The target was the DUF3108 domain-containing protein of Deinococcus indicus.

Target sequence: MKVTSIKQTGVTQPPTLRVGTTWNSGLLLYATSQGQKVHNETSIAMKAVAAERVTTRLGTFQALKVTARTTIRMSVNGQAMNQPAPQSTSWLVKDMGVVKSVLPNGTIELVSFK

Starting minibinder: MKKEEEEEEYYLRLDRTDEALLIQEQLAPSEEERKIFREIFEAYLKEKAGERERLGRIVLRRKNQ

Predicted structure:
Amino acid sequence: MKVTSIKQTGVTQPPTLRVGTTWNSGLLLYATSQGQKVHNETSIAMKAVAAERVTTRLGTFQALKVTARTTIRMSVNGQAMNQPAPQSTSWLVKDMGVVKSVLPNGTIELVSFK
Amino acid sequence: MKKEEEEEEYYLRLDRTDEALLIQEQLAPSEEERKIFREIFEAYLKEKAGERERLGRIVLRRKNQ
């Protein structure tokens, strides 16, 4: 794949985060793969839903639980392809970022922090 | 074990867009789409490599197909 352009959209994180905060971010990507033009538009709708403790291998943290729904619009040579809108959950800790995420078919965990 | 999971280690922190791209790969309906989504994920990860702060080690645990 040869990437022609990548652009981040929306806001990565609002300046104030608390339970109830919602925001959107995303990606616009144009590329060529095997002579075909690929366009990927990824939109992520996020909501902080709870303040709670989370335990990982690094310890127990007071975290902000954030749910995210991903909407994907992809086309190949202009032919649109629709994808499911999957959900994920992440736990955000002040000054550490995301320490754990649960994805539809896997998990991500921070195991060391420098 | 009753089930096996694959682990990948990363030395770069993943953001929400990285996670969303991993979801696209995990849920891809075909091997060809999976490869395209993986290439998109790696391209985005590379684009952000110079902006990352507070590097940590993360482990991605995936359910085998």

Every structure and binding effect described here was predicted by computation, not measured.

## Variant I36V/I58D

Binder Ile36, in helix 2, touched target Val38 and Met74, while Ile58, in strand 2, lay against target Ile108, Glu109 and Leu110. The swaps brought a large predicted loss, and the starting sequence remained the working design. The variant could not be placed reliably on the target, possibly because Asp58 put a charge against nonpolar side chains.

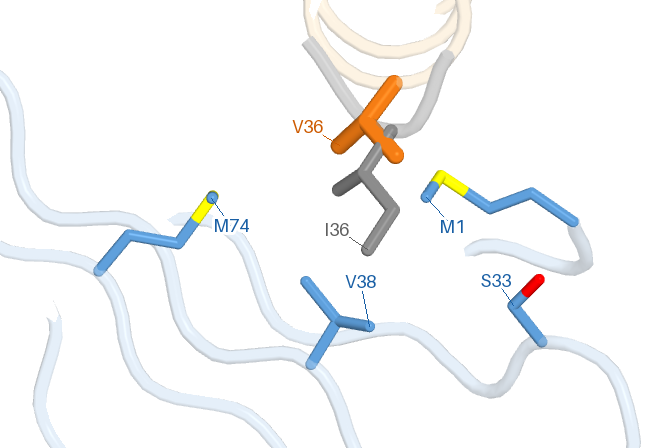
I36V near target Val38 and Met74, with the old side chain gray, the new one orange and target residues blue. Each close-up shows one of several predicted models, with close polar atoms joined by dashes; the discussion ignores those that don't recur across predictions.

## Variant R13Y/T17N

The binder's loop residue Arg13 hydrogen-bonded to the target backbone at Met96 and Val98; Thr17, in helix 1, touched target Leu27. This pair was expected to hurt. Asn17 still reached Leu27, but Tyr13 found no lasting partner, which may have loosened the loop.

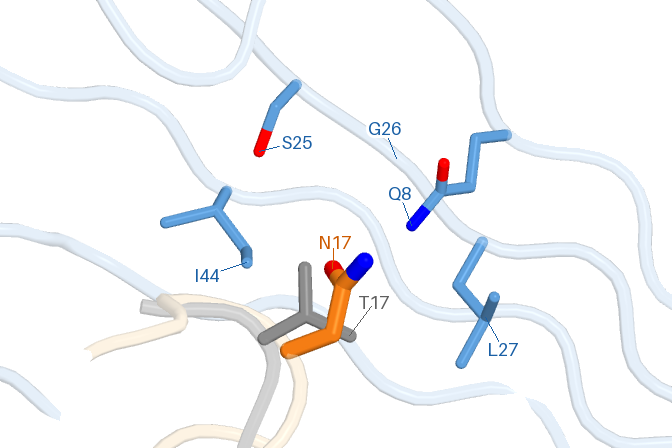
T17N beside target Gln8, Leu27 and Ile44.

## Variant R13H/L60I

Binder Arg13 was replaced again, along with Leu60, which met target Ile108 from strand 2. Predicted binding was essentially unchanged, and neither swap was kept. His13 rested against target Met96 without arginine's hydrogen bonds, and Ile60 retained Ile108, suggesting that those bonds were dispensable here.

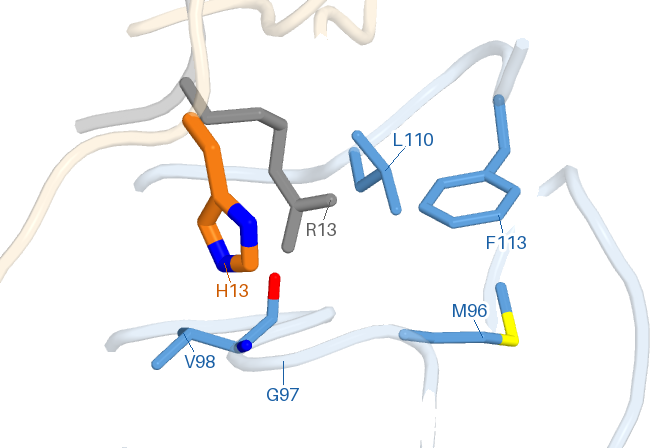
R13H near target Met96, Val98 and Leu110.

## Variant R16W/I36V

Binder Arg16, in helix 1, touched target Met46, and Ile36 met target Val38 and Met74. The prediction was neutral, so the working design stood. Val36 kept both partners, while Trp16 spread across target Trp23, Met46, Val66, Ser90 and Val98 to no evident advantage. Valine's apparent tolerance pointed to I58D as the earlier liability.

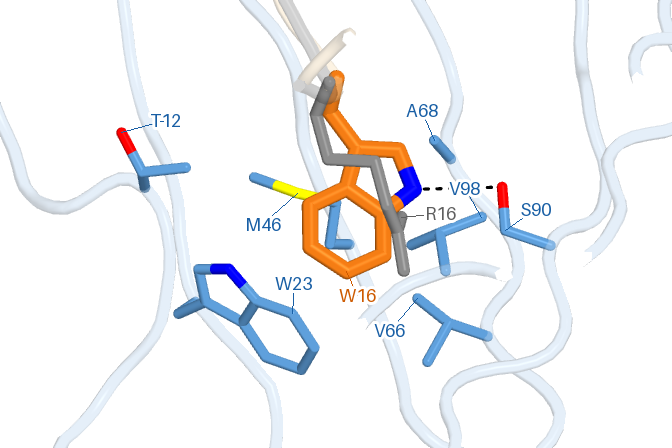
R16W among target Trp23, Met46, Val66 and Ser90.

## Variant F37M/R54V

Binder Phe37, in helix 2, lay against target Met74 and Gln83; the loop residue Arg54 only grazed target Lys114. A predicted loss followed. Both replacements kept the same neighbors, leaving the result unexplained by contacts.

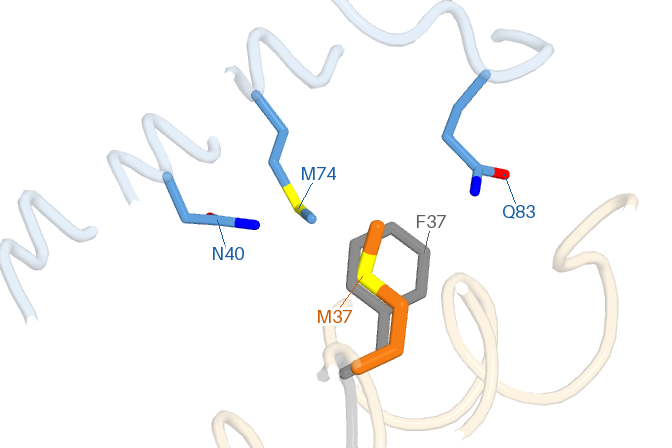
F37M beside target Met74 and Gln83.

## Variant A20S/R54K

Binder Ala20, in helix 1, nestled against target Ile44 and Thr70, whereas Arg54 sat at the margin near target Lys114. These swaps were expected to hurt. Their partners did not change, though serine's hydroxyl may have been costly to bury against Ile44.

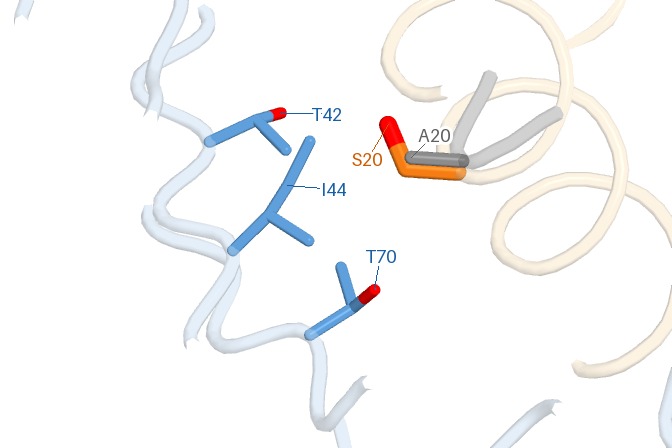
A20S facing target Thr42, Ile44 and Thr70.

## Variant T17I/K35R

Binder Thr17 touched target Leu27, and Lys35, in helix 2, had no stable partner. The variant gave a predicted gain and became the working design. Ile17 reached target Gln8 as well as Leu27, and Arg35 hydrogen-bonded to target Ser33 and Gln34. Fuller nonpolar packing, arginine's hydrogen-bond donors, or both could have been responsible.

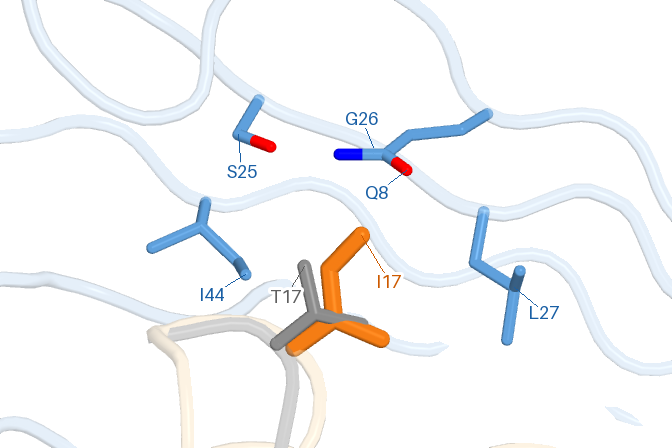
T17I beside target Gln8, Leu27 and Ile44.

## Variant I58L/L60Y

In the updated binder, Ile58 met target Ile108 and Glu109, and Leu60 touched target Gly106. The swaps were expected to help, and both joined the working design. Leu58 lay against target Ile108 and Leu110, while Tyr60 covered target Leu103, Gly106 and Ile108. Together they probably fitted this nonpolar surface more closely.

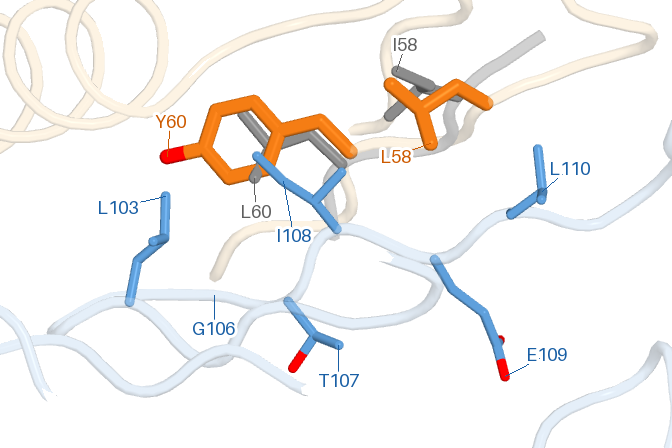
I58L/L60Y along target Leu103, Gly106, Ile108 and Leu110.

## Variant L58Y/V59T

Binder Leu58 touched target Ile108 and Leu110; Val59 paired its backbone with target Glu109 and touched Val111. The result was a predicted loss. Tyr58 reached target Met96 and Phe113, and Thr59 paired with target Val111 and Ser112 instead. The strand had slipped, perhaps to accommodate the bulky ring.

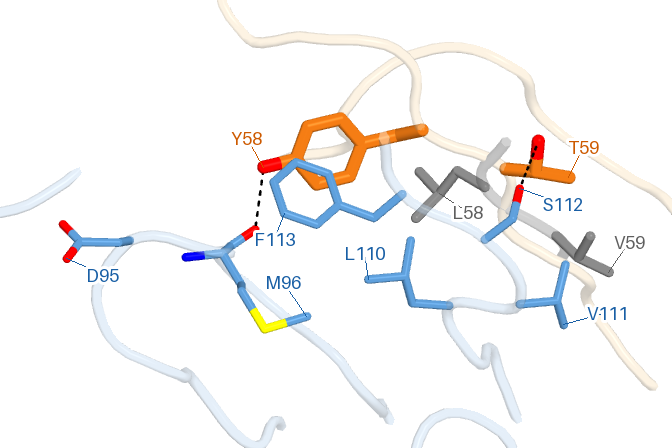
L58Y/V59T near target Met96, Val111 and Phe113, with the old binder superimposed on the new pose.

## Variant Q26M/E47F

Binder Gln26, in helix 1, brushed target Asn105, and Glu47, in helix 2, touched target Ile6. The predicted loss was large. Met26 met target Leu103 and Ile108, and Phe47 covered target Ile6, Lys7 and Gln8. Binder Arg13 and Glu19 lost contacts, however, suggesting that the new packing disturbed the existing fit.

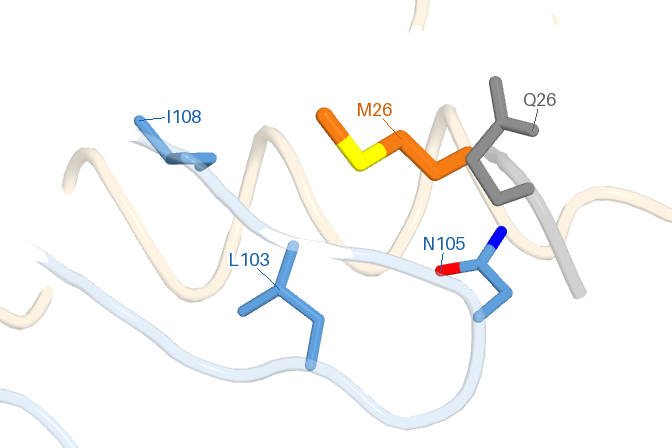
Q26M near target Leu103, Asn105 and Ile108.

## Variant P29K/V59T

Pro29, in a binder loop, skimmed target Gln83, while Val59 paired with target Glu109. Replacing them was expected to hurt greatly. Neither new residue held a lasting contact. Both variants containing Thr59 lost the Glu109 pairing, hinting that valine helped seat the strand, although V59T was never tried alone.

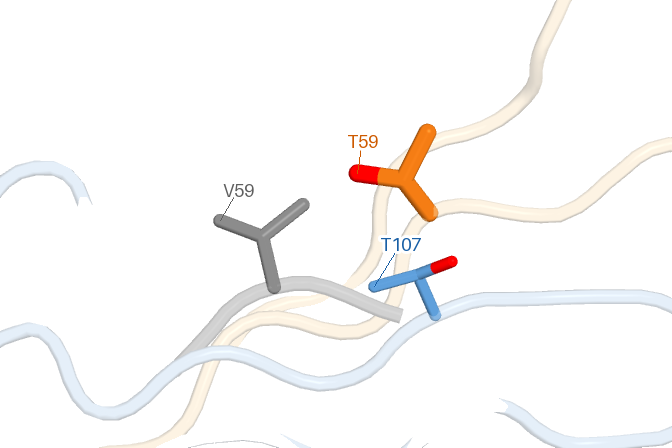
V59T with target Thr107, the old binder overlaid on the new pose.

## Variant Q26M/R62V

Binder Gln26 and the strand residue Arg62 both lay loosely against target Asn105. A large predicted loss resulted. Met26 touched target Leu103 and Asn105, Val62 stayed peripheral, and binder Arg13 and Ile17 lost contacts. Methionine may have drawn helix 1 out of place.

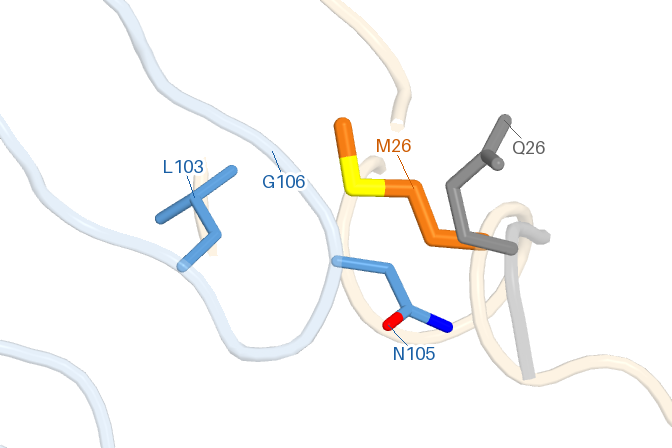
Q26M beside target Leu103, Asn105 and Gly106.

## Variant E47F/Q65N

Binder Glu47 touched target Ile6, and the terminal Gln65 hydrogen-bonded to target Asn105. The pair was expected to hurt substantially. Phe47 kept Ile6, but binder Tyr44 lost it, and Asn65 disengaged. Crowding by the ring or the shorter amide's reach could have contributed.

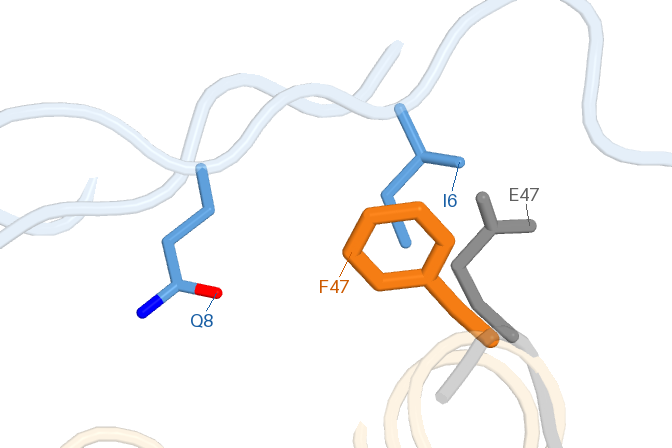
E47F near target Ile6 and Gln8.

## Variant F37K/E47Y

Binder Phe37 rested on target Met74, and Glu47 on target Ile6. This variant showed a predicted loss. Both contacts survived, and Lys37 added a hydrogen bond to target Gln83, but binder Arg13 lost its bonds to the target backbone. Like methionine, flexible lysine may have substituted poorly for the ring.

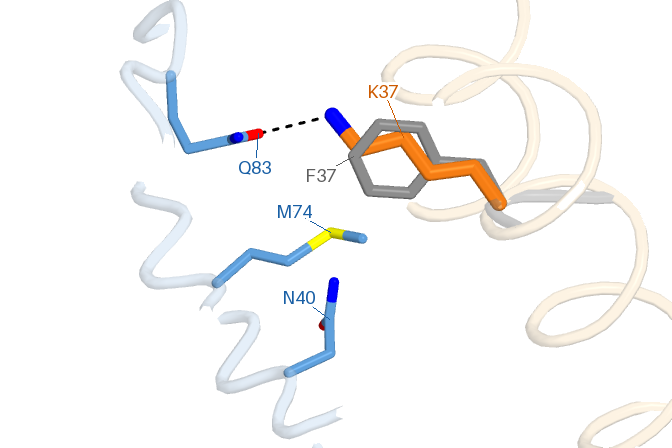
F37K among target Asn40, Met74 and Gln83.

## Variant E19M/E32I

Binder Glu19, in helix 1, hydrogen-bonded to target Ser90 and Ser101, as Glu32, in helix 2, did to target Gln36. The swaps produced a large predicted loss. Met19 merely touched target Ser101 and Ile108, and Ile32 had no stable partner. Nonpolar bulk apparently could not replace the carboxylates' hydrogen bonds.

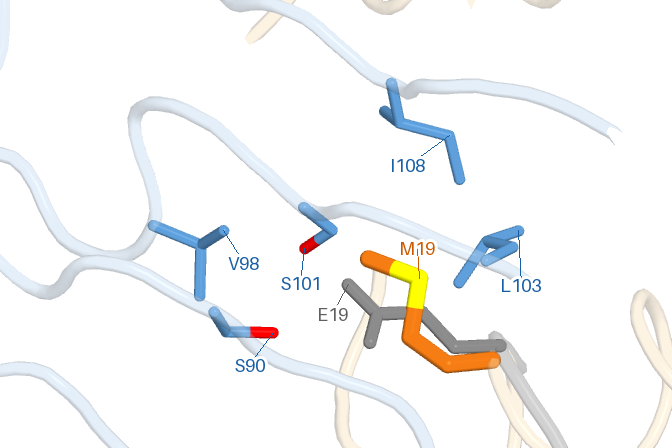
E19M facing target Ser90, Ser101 and Ile108.

## Variant E39I/E53M

Binder Glu39, in helix 2, touched target Met1 and hydrogen-bonded to Ser33; the loop residue Glu53 grazed target Phe113. The changes were expected to hurt severely. Ile39 kept only Met1, Met53 made no lasting contact, and binder Arg13 lost its hydrogen bonds to the target. The missing polar interactions may account for part of this.

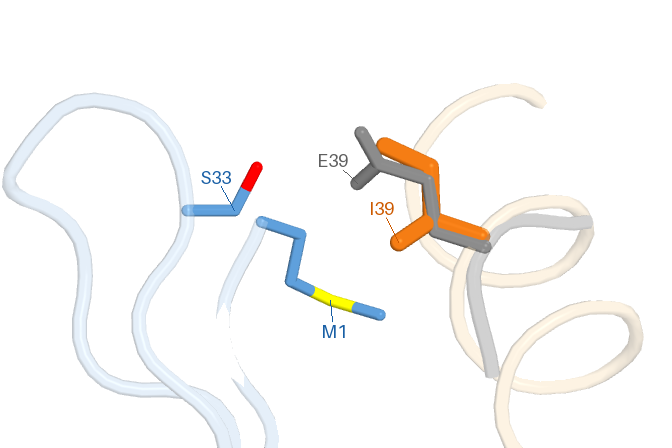
E39I beside target Met1 and Ser33.

## The resulting design

The best design carried T17I/K35R/I58L/L60Y, a large predicted gain over the start.

Final sequence: MKKEEEEEEYYLRLDRIDEALLIQEQLAPSEEERRIFREIFEAYLKEKAGERERLGRLVYRRKNQ

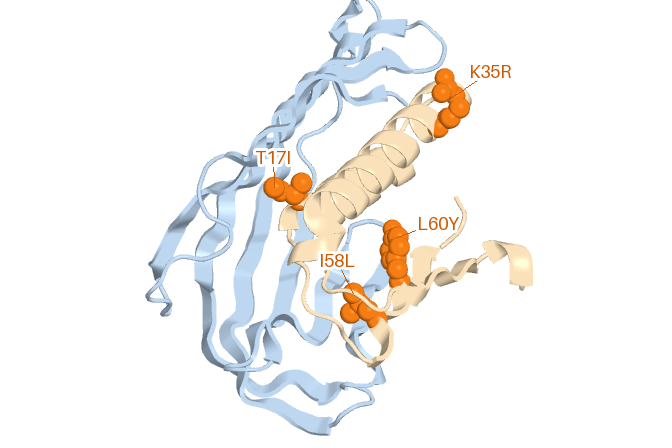
The final complex, with the target pale blue, the binder pale orange and the changed side chains as orange spheres.

## What the target wants

The predictions favored a binder strand paired along the target backbone from Asn105 to Ser112. Binder Leu58, Val59 and Tyr60 covered target Leu103, Ile108, Leu110 and Val111 with aliphatic and aromatic side chains.

On the binder's helices, they favored nonpolar Ile17 near target Leu27, small Ala20 against target Ile44, and aromatic Phe37 on target Met74, with isoleucine or valine at position 36. Polar target sites suited hydrogen-bonding binder residues: Glu19 for Ser90 and Ser101, Glu32 for Gln36, and Arg35 and Glu39 for Ser33. Binder Ile23, Gln24, Ile40 and Tyr44 also lined the interface but were never varied.

The predictions disfavored aspartate or tyrosine at binder position 58, threonine at 59, and hydrophobic replacements for Gln26 or the interface glutamates, even when contacts were added. Because swaps came in pairs, each single-position preference remains an inference.